User: A phenylalanine sits in a loop at the binding site of mRNA interferase RelE/StbE, a target from Pseudomonadota.

The target sequence is: MAWRIEIGEKAKKDLAALDKTVAKRITAFLRERVAQLDDPRSIGEALKGSKLGAFWRYRVGDYRIVASIEDGALRILVVRIGNRREVYRKWSDDN

The starting nanobody is: QVQLVESGGGLVQPGGSLRLSCAASGSISGIAIMGWYRQAPGEQRESVASMRRYFKIKYADSVKGRFTISRDNAKNTVALQMNSLKPEDTAVYYCHAERVTLEGVKQYWGQGTQVTVSS

Computed backbone of the complex, before any changes:
């Protein structure tokens, strides 16, 4: 297929912290669903707040996947992966 | 949170050079974009240069070939080498960073450093 999935270093750490079954579901979703789309933006939603670039967010059960979509390079770079509840915890820690 | 501190501004004659530096500290994990903006009196803040971990380096047309953005990973700093400076480069220069989270993009700004190019 045309789109190439890459996992960024932060996302690699995010994946390594997940249960193996969950990590397999997420990587399968990326390779079997997202990478096979003609338009990877046809599912998921735009990640708001960026002034300098576009980031996209996908959902797999309770998990969120944030990716950078590079149309010119036909590359989808996964930047962050996490549970919806872990996001609330991290949000509190950042505050 | 992320703190950004700029340094290296000053007064320089036309044709001169300056090197700006921006040190990032705090929760710097997840910073995907770092760059420089500038704002002259009475004008809108404009992007000058951005270093994007996942994208190409971008420069404003007005500075291409004269300015170079670079990163020093050992010091968690990003620098802007400004050569062949012109009076129109006079502005407050701001360091800018974007940290990507699962909820969105969080933006951080430095306090700014003044660059004045005057004969």
């Amino acid at each position: 297929m045309a789109w190439r999935i890459e996992i960024g270093e932060k996302a690699k750490k995010d994946l390594a912290a997940l249960d193996k079954t969950v990590a397999k579901r997420i990587t399968a979703f990326l390779r079997e669903r997202v990478a096979q789309l003609d338009d990877p933006r046809s599912i998921g939603e735009a990640l708001k707040g960026s002034k300098l670039g576009a980031f996209w967010r996908y959902r797999v059960g309770d998990y969120r996947i944030v990716a950078s979509i590079e149309d010119g390079a036909l590359r989808i770079l996964v930047v962050r992966i996490g549970n919806r509840r872990e996001v609330y915890r991290k949000w509190s820690d950042d505050n | 949170q992320v703190q950004l501190v700029e340094s290296g501004g000053g007064l320089v004659q036309p044709g001169g050079s300056l090197r700006l530096s921006c040190a990032a500290s705090g929760s710097i994990s997840g910073i995907a974009i770092m760059g420089w903006y500038r704002q002259a009196p009475g004008e809108q803040r404009e992007s000058v240069a951005s270093m994007r971990r996942y994208f190409k380096i971008k420069y404003a047309d007005s500075v291409k070939g004269r300015f170079t953005i670079s990163r020093d990973n050992a010091k968690n700093t990003v620098a802007l080498q400004m050569n062949s400076l012109k009076p129109e480069d006079t502005a407050v220069y701001y360091c800018h960073a974007e940290r990507v989270t699962l909820e969105g993009v969080k933006q951080y700004w430095g306090q700014g450093t003044q660059v004045t190019v005057s004969s």

How should I read the trials?

Model: Every structure and binding outcome here is a computational prediction, not a measurement. Numbering runs sequentially along each chain, without an antibody scheme. Mutations are always in the binder, and each trial is compared with the working design, the best so far.

User: Trial 1 is R52→F + L102→I. R52 has no steady contact; L102 lies against target R64, R80, I81, G82 and V87. Is the pair worth keeping?

Model: Yes, predicted binding improves, and both carry forward. F52 rests on target F55, while I102 keeps a backbone hydrogen bond to target R57 and trades R80 for V66. Added nonpolar contact plausibly helps, though neither mutation is isolated.

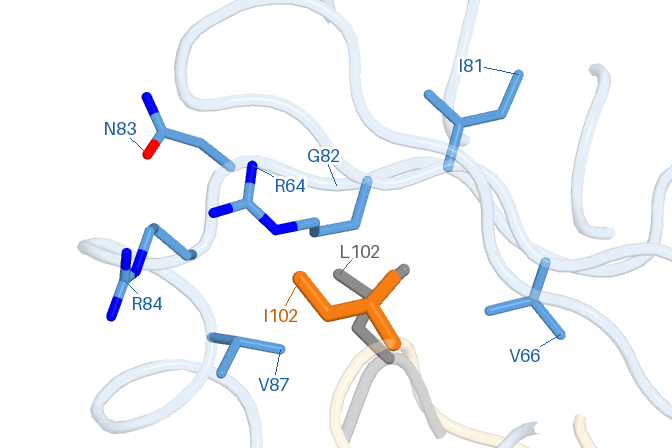
L102→I near target R64, V66 and I81, with the old side chain gray, the new one orange and target residues blue. Each close-up shows one of several predicted models, with close polar atoms joined by dashes; a bond that most other predictions lack is treated as absent in the text.

User: Trial 2 is S29→D + K56→H + I102→V + Q107→R. S29 grazes target K10, K56 has no steady partner, I102 touches target V66 and I81, and Q107 meets target G49 and K51. How does affinity change?

Model: It is probably about unchanged, so the working design stays. D29 forms a salt bridge with target K10, but other binder contacts with target K51 and L52 disappear. Gains and losses may cancel.

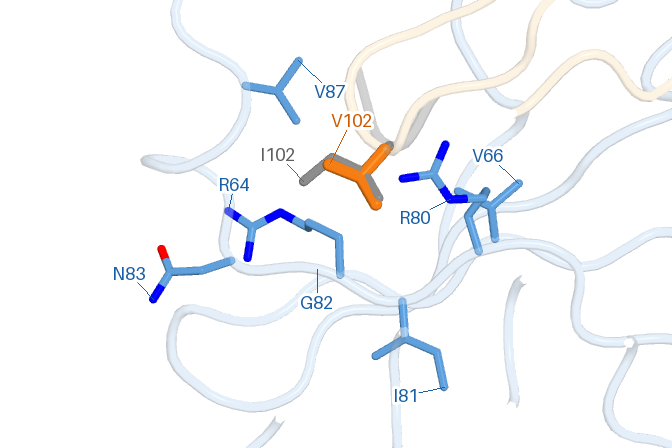
I102→V near target R64, V66 and I81.

User: Trial 3 is G104→A, where the glycine brushes target L47 and K48. How does the interaction alter?

Model: The predicted interaction is essentially unaltered, and the glycine stays. Alanine only brushes the same residues, so its methyl group seems to add little.

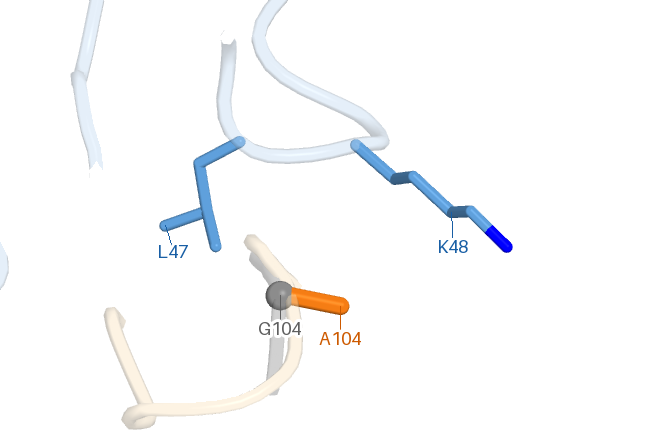
G104→A beside target L47 and K48.

User: Trial 4 is Q107→N. Q107 hydrogen-bonds to the backbone of target G49 and leans on K51. True or false: this costs some binding.

Model: False; predicted binding gains, and N107 is kept. It makes the same contacts, while binder F52 shifts from target F55 to A54. A shorter amide may be easier to hold in place, but the contacts do not clearly explain the gain.

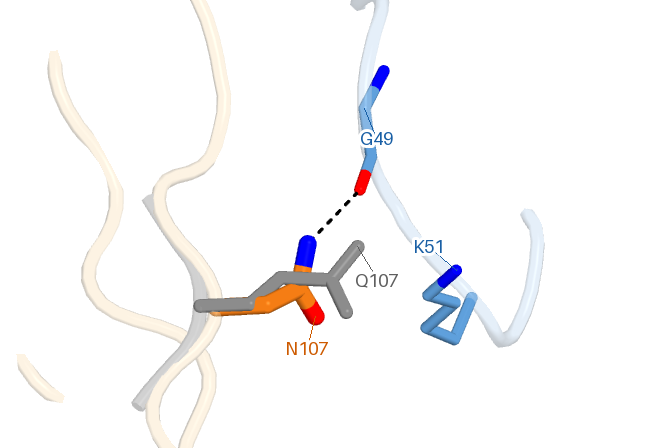
Q107→N beside target G49 and K51.

User: Trial 5 is E98→H + V105→S. E98 hydrogen-bonds to target S50 and the K51 and L52 backbone. V105 touches target L47, G49, S50 and F55, and pairs backbones with K48. Does binding survive intact?

Model: No, predicted binding weakens sharply, with no reliable complex, and both are dropped. Losing a hydrogen-bonding carboxylate or placing a hydroxyl against nonpolar groups could be responsible.

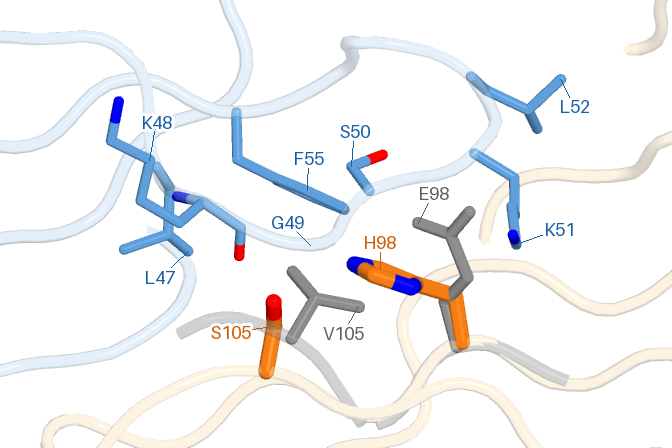
V105→S + E98→H overlaid on the working design's pose, along target L47 to L52 and F55.

User: Trial 6 is Y54→W + N107→R. Y54 rests on target E9, and N107 on target G49 and K51. Are they worth adopting?

Model: No, predicted binding declines. W54 touches target L77 and R107 keeps the asparagine's contacts, but binder E98 loses its hold on target S50. The larger side chains may nudge the binder out of position.

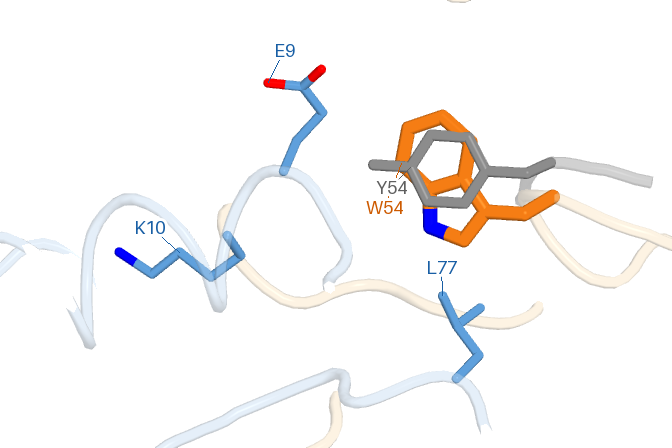
Y54→W near target E9, K10 and L77.

User: Trial 7 is V100→P + V105→A. V100 touches target F55, V66 and V79, with a backbone hydrogen bond to R80. V105 sits against target L47 and F55, among others. What happens to affinity?

Model: It probably rises, and both join the working design. P100 still touches target F55 and V79, A105 keeps the backbone bond to target K48, and binder E98 now reaches target F55. These two positions make fewer contacts, so the benefit may come from a stiffer, better-fitting CDR3 loop.

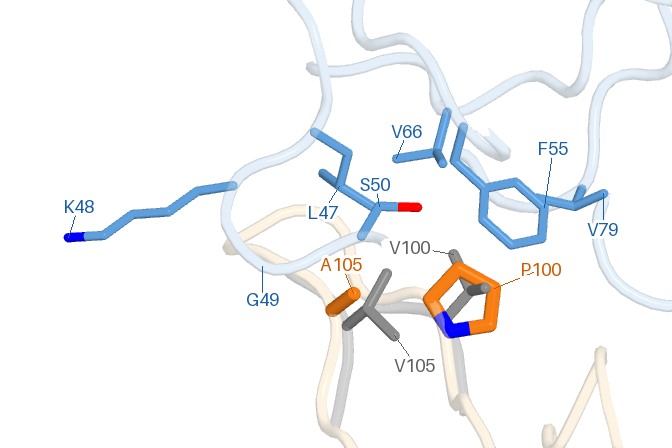
V100→P + V105→A near target K48, F55 and V79.

User: Trial 8 is E103→I + A105→S. E103 skims target R57 and V87; A105 nestles against target G49 and S50. What becomes of the interaction?

Model: It is greatly diminished in the prediction, with no dependable pose, so neither stays. Serine at 105 has now featured in two such losses, suggesting a poor fit for its hydroxyl, though it is never tried alone.

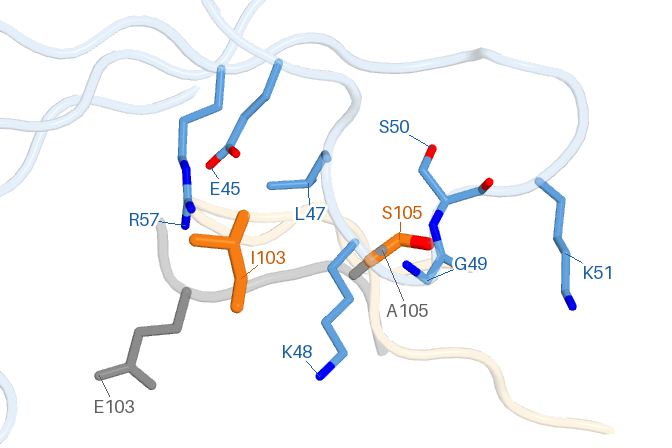
A105→S + E103→I overlaid on the working design's pose, near target K48, S50 and R57.

User: Trial 9 is G104→D + A105→W. G104 lightly meets target L47, K48 and R57, and A105 pairs backbones with K48. True or false: binding is lost.

Model: True, predicted binding falls steeply and no credible complex emerges, so both are discarded. Tryptophan may be too bulky where the two backbones meet, although the aspartate could contribute.

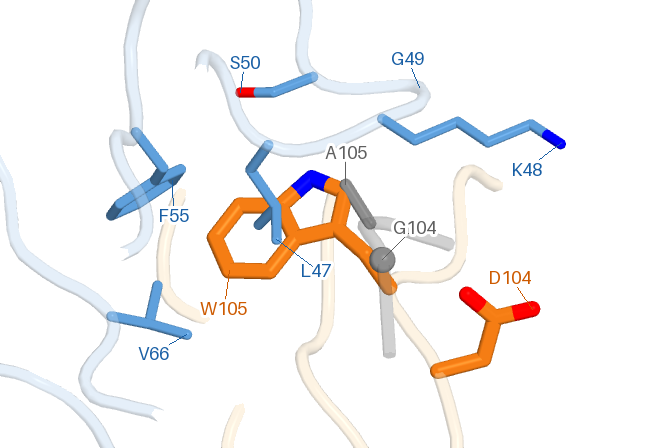
A105→W + G104→D overlaid on the working design's pose, near target L47, K48 and F55.

User: Trial 10 is S29→N + G30→L + Y54→H + N107→H. S29 hydrogen-bonds to target K10, which G30 grazes. Y54 now touches target L77, and N107 target G49 and K51. Does binding hold up?

Model: No, it is predicted to weaken, and the set is dropped. L30 reaches target K10 and R80, and H107 preserves the asparagine's contacts, but N29 and H54 find no steady partners. Those losses may outweigh the leucine's contribution.

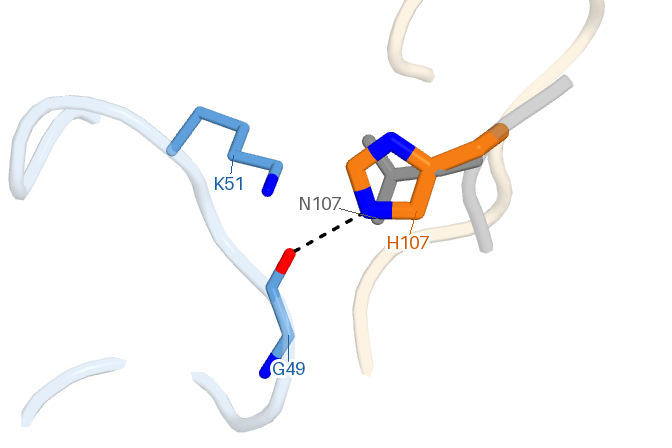
N107→H beside target G49 and K51.

User: Trial 11 is F55→G + K56→R + E98→A + I102→T. The binder's own F55 has no steady contact, K56 touches target E70, E98 bonds to target S50 and K51, and I102 lies against target R64 and I81. Are these worth keeping?

Model: No, predicted binding declines drastically, leaving no trustworthy pose. The set removes a hydrogen-bonding side chain, makes a nonpolar contact more polar and may loosen CDR2. The blame cannot be assigned to one change.

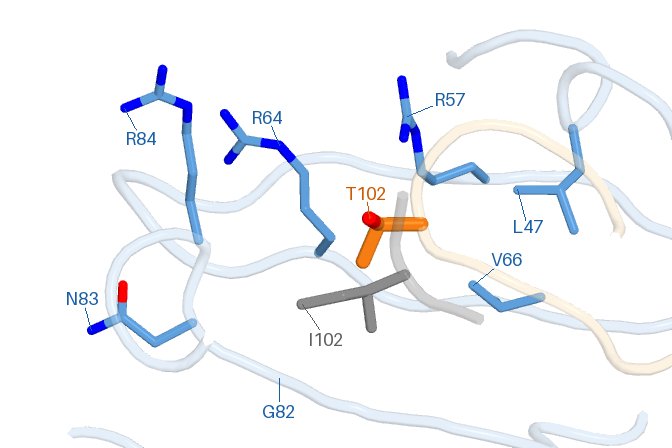
I102→T overlaid on the working design's pose, near target R57, R64 and V66.

User: Trial 12 is I33→L + I102→R. I33 touches target F55, and I102 target R64, R80, I81 and G82. How does affinity respond?

Model: It probably drops a long way; no reliable complex is found, and the working design stands. R102 would bring a long, positive side chain among target arginines, making repulsion or crowding plausible.

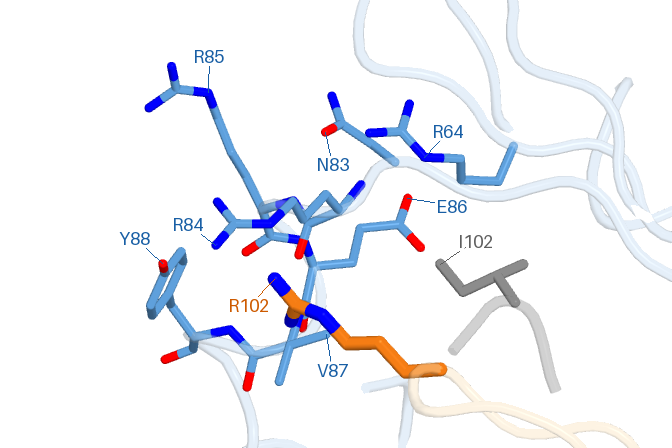
I102→R overlaid on the working design's pose, near target R64, R84 and R85.

User: Trial 13 is I33→L + Y54→S + K58→I + G104→E. I33 rests on target F55 and Y54 on target L77. K58 skims target L52, and G104 target L47, K48 and R57. How is the interaction altered?

Model: It is strongly enhanced in the prediction, and all four carry forward. S54 hydrogen-bonds to target E70, I58 settles on target L52, and E104 lies against target K48, an opposite charge. L33 only brushes target A54 and F55, while binder F52 regains target F55. Better polar and nonpolar matching may share the credit. Since L33 is tolerated here, R102 is the likelier culprit in trial 12.

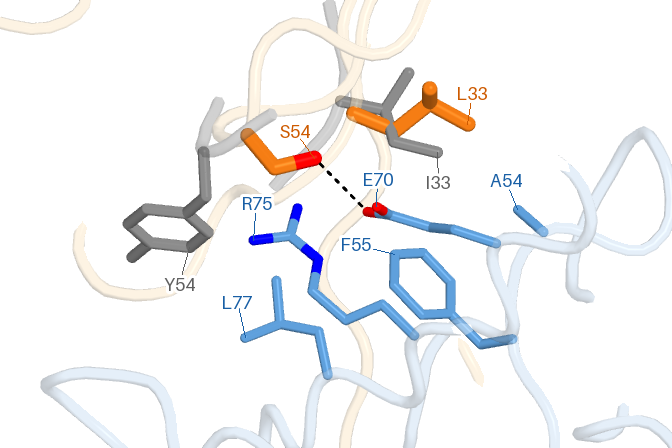
Y54→S + I33→L near target F55, E70 and L77.

User: Trial 14 is S27→D + K56→V. S27 grazes target D94 and N95, and K56 lies against target E70. True or false: this costs binding.

Model: True, much of the predicted binding goes, with no convincing pose, so neither is kept. An acid arrives near target D94 and a positive charge leaves target E70. Either could hurt.

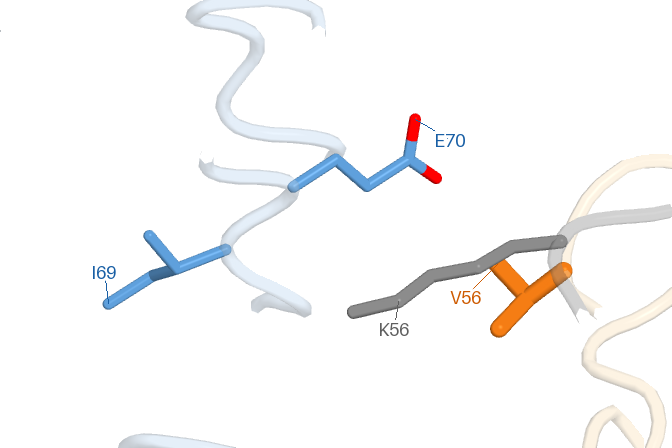
K56→V overlaid on the working design's pose, beside target I69 and E70.

User: Trial 15 is E98→A alone. E98 hydrogen-bonds to target S50 and the K51 backbone, and touches F55. Does binding survive intact?

Model: No, predicted binding weakens, and E98 stays. Alanine merely grazes target F55 and cannot replace those hydrogen bonds, which probably explains the decline. A new bond from binder K56 to the target I69 backbone does not compensate.

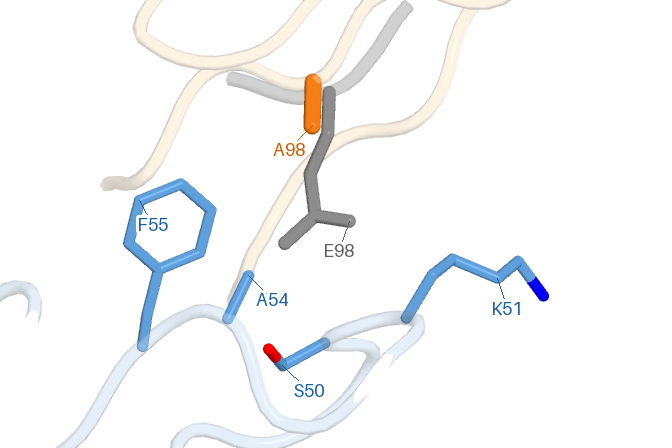
E98→A near target S50, K51 and F55.

User: Trial 16 is P100→M, where the proline sits on target F55 and V79. Is it worth adopting?

Model: No, predicted binding declines severely, and no dependable complex forms. Compact valine and proline both fit here, so the longer, flexible methionine may crowd the site or unsettle the loop.

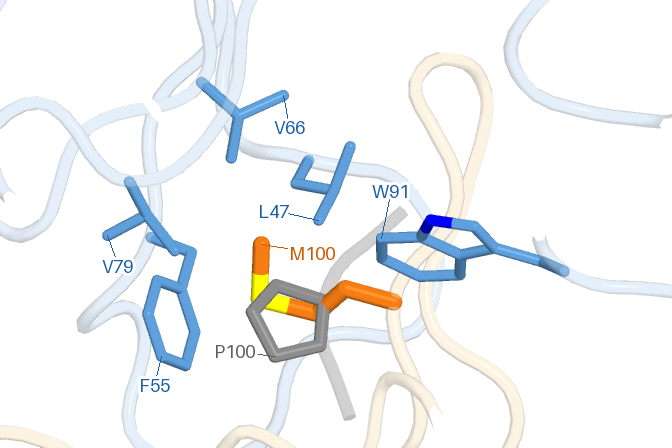
P100→M overlaid on the working design's pose, near target F55, V66 and V79.

User: Trial 17 is E98→A + E103→D. E98 bonds to target S50 and K51, while E103 skims target L47, K48, R57 and R84. How does affinity change?

Model: It probably falls, so both are dropped. D103 forms a salt bridge with target K90, but A98 again lacks the hydrogen bonds, and binder F52 loses target F55. The new charge pair apparently cannot replace E98.

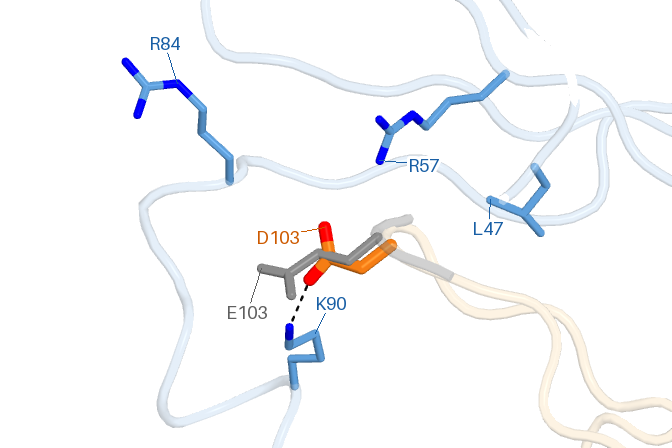
E103→D near target R57, R84 and K90.

User: Which design is best overall, and what does this target want?

Model: The design from trial 13, which combines the mutations of trials 1, 4, 7 and 13, is predicted to bind far better than the start.

Its sequence is: QVQLVESGGGLVQPGGSLRLSCAASGSISGIALMGWYRQAPGEQRESVASMFRSFKIIYADSVKGRFTISRDNAKNTVALQMNSLKPEDTAVYYCHAERPTIEEAKNYWGQGTQVTVSS

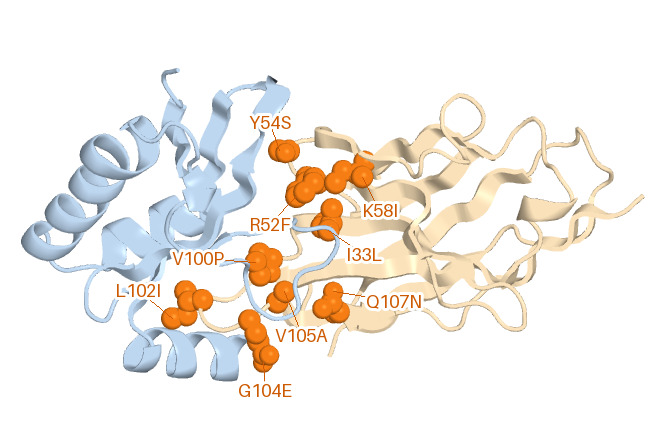
The whole final complex, with the target pale blue, the binder pale orange and side chains that differ from the start as orange spheres.

The predictions favor a CDR3 that follows the target loop from K48 to K51, with glutamate at binder 98, a small nonpolar residue at 105 and asparagine at 107. They favor nonpolar cover for target F55 from binder F52 and a compact P100, plus a branched nonpolar residue at 102 against target I81.

Around this core, they favor binder S54 and K56 at target E70, I58 on target L52, E104 beside target K48 and S29 at target K10, though none is tested alone.

They argue most directly against alanine at 98 and methionine at 100. Combined mutations also caution against serine or tryptophan at 105, threonine or arginine at 102, and pairing an acid at 27 with the loss of K56.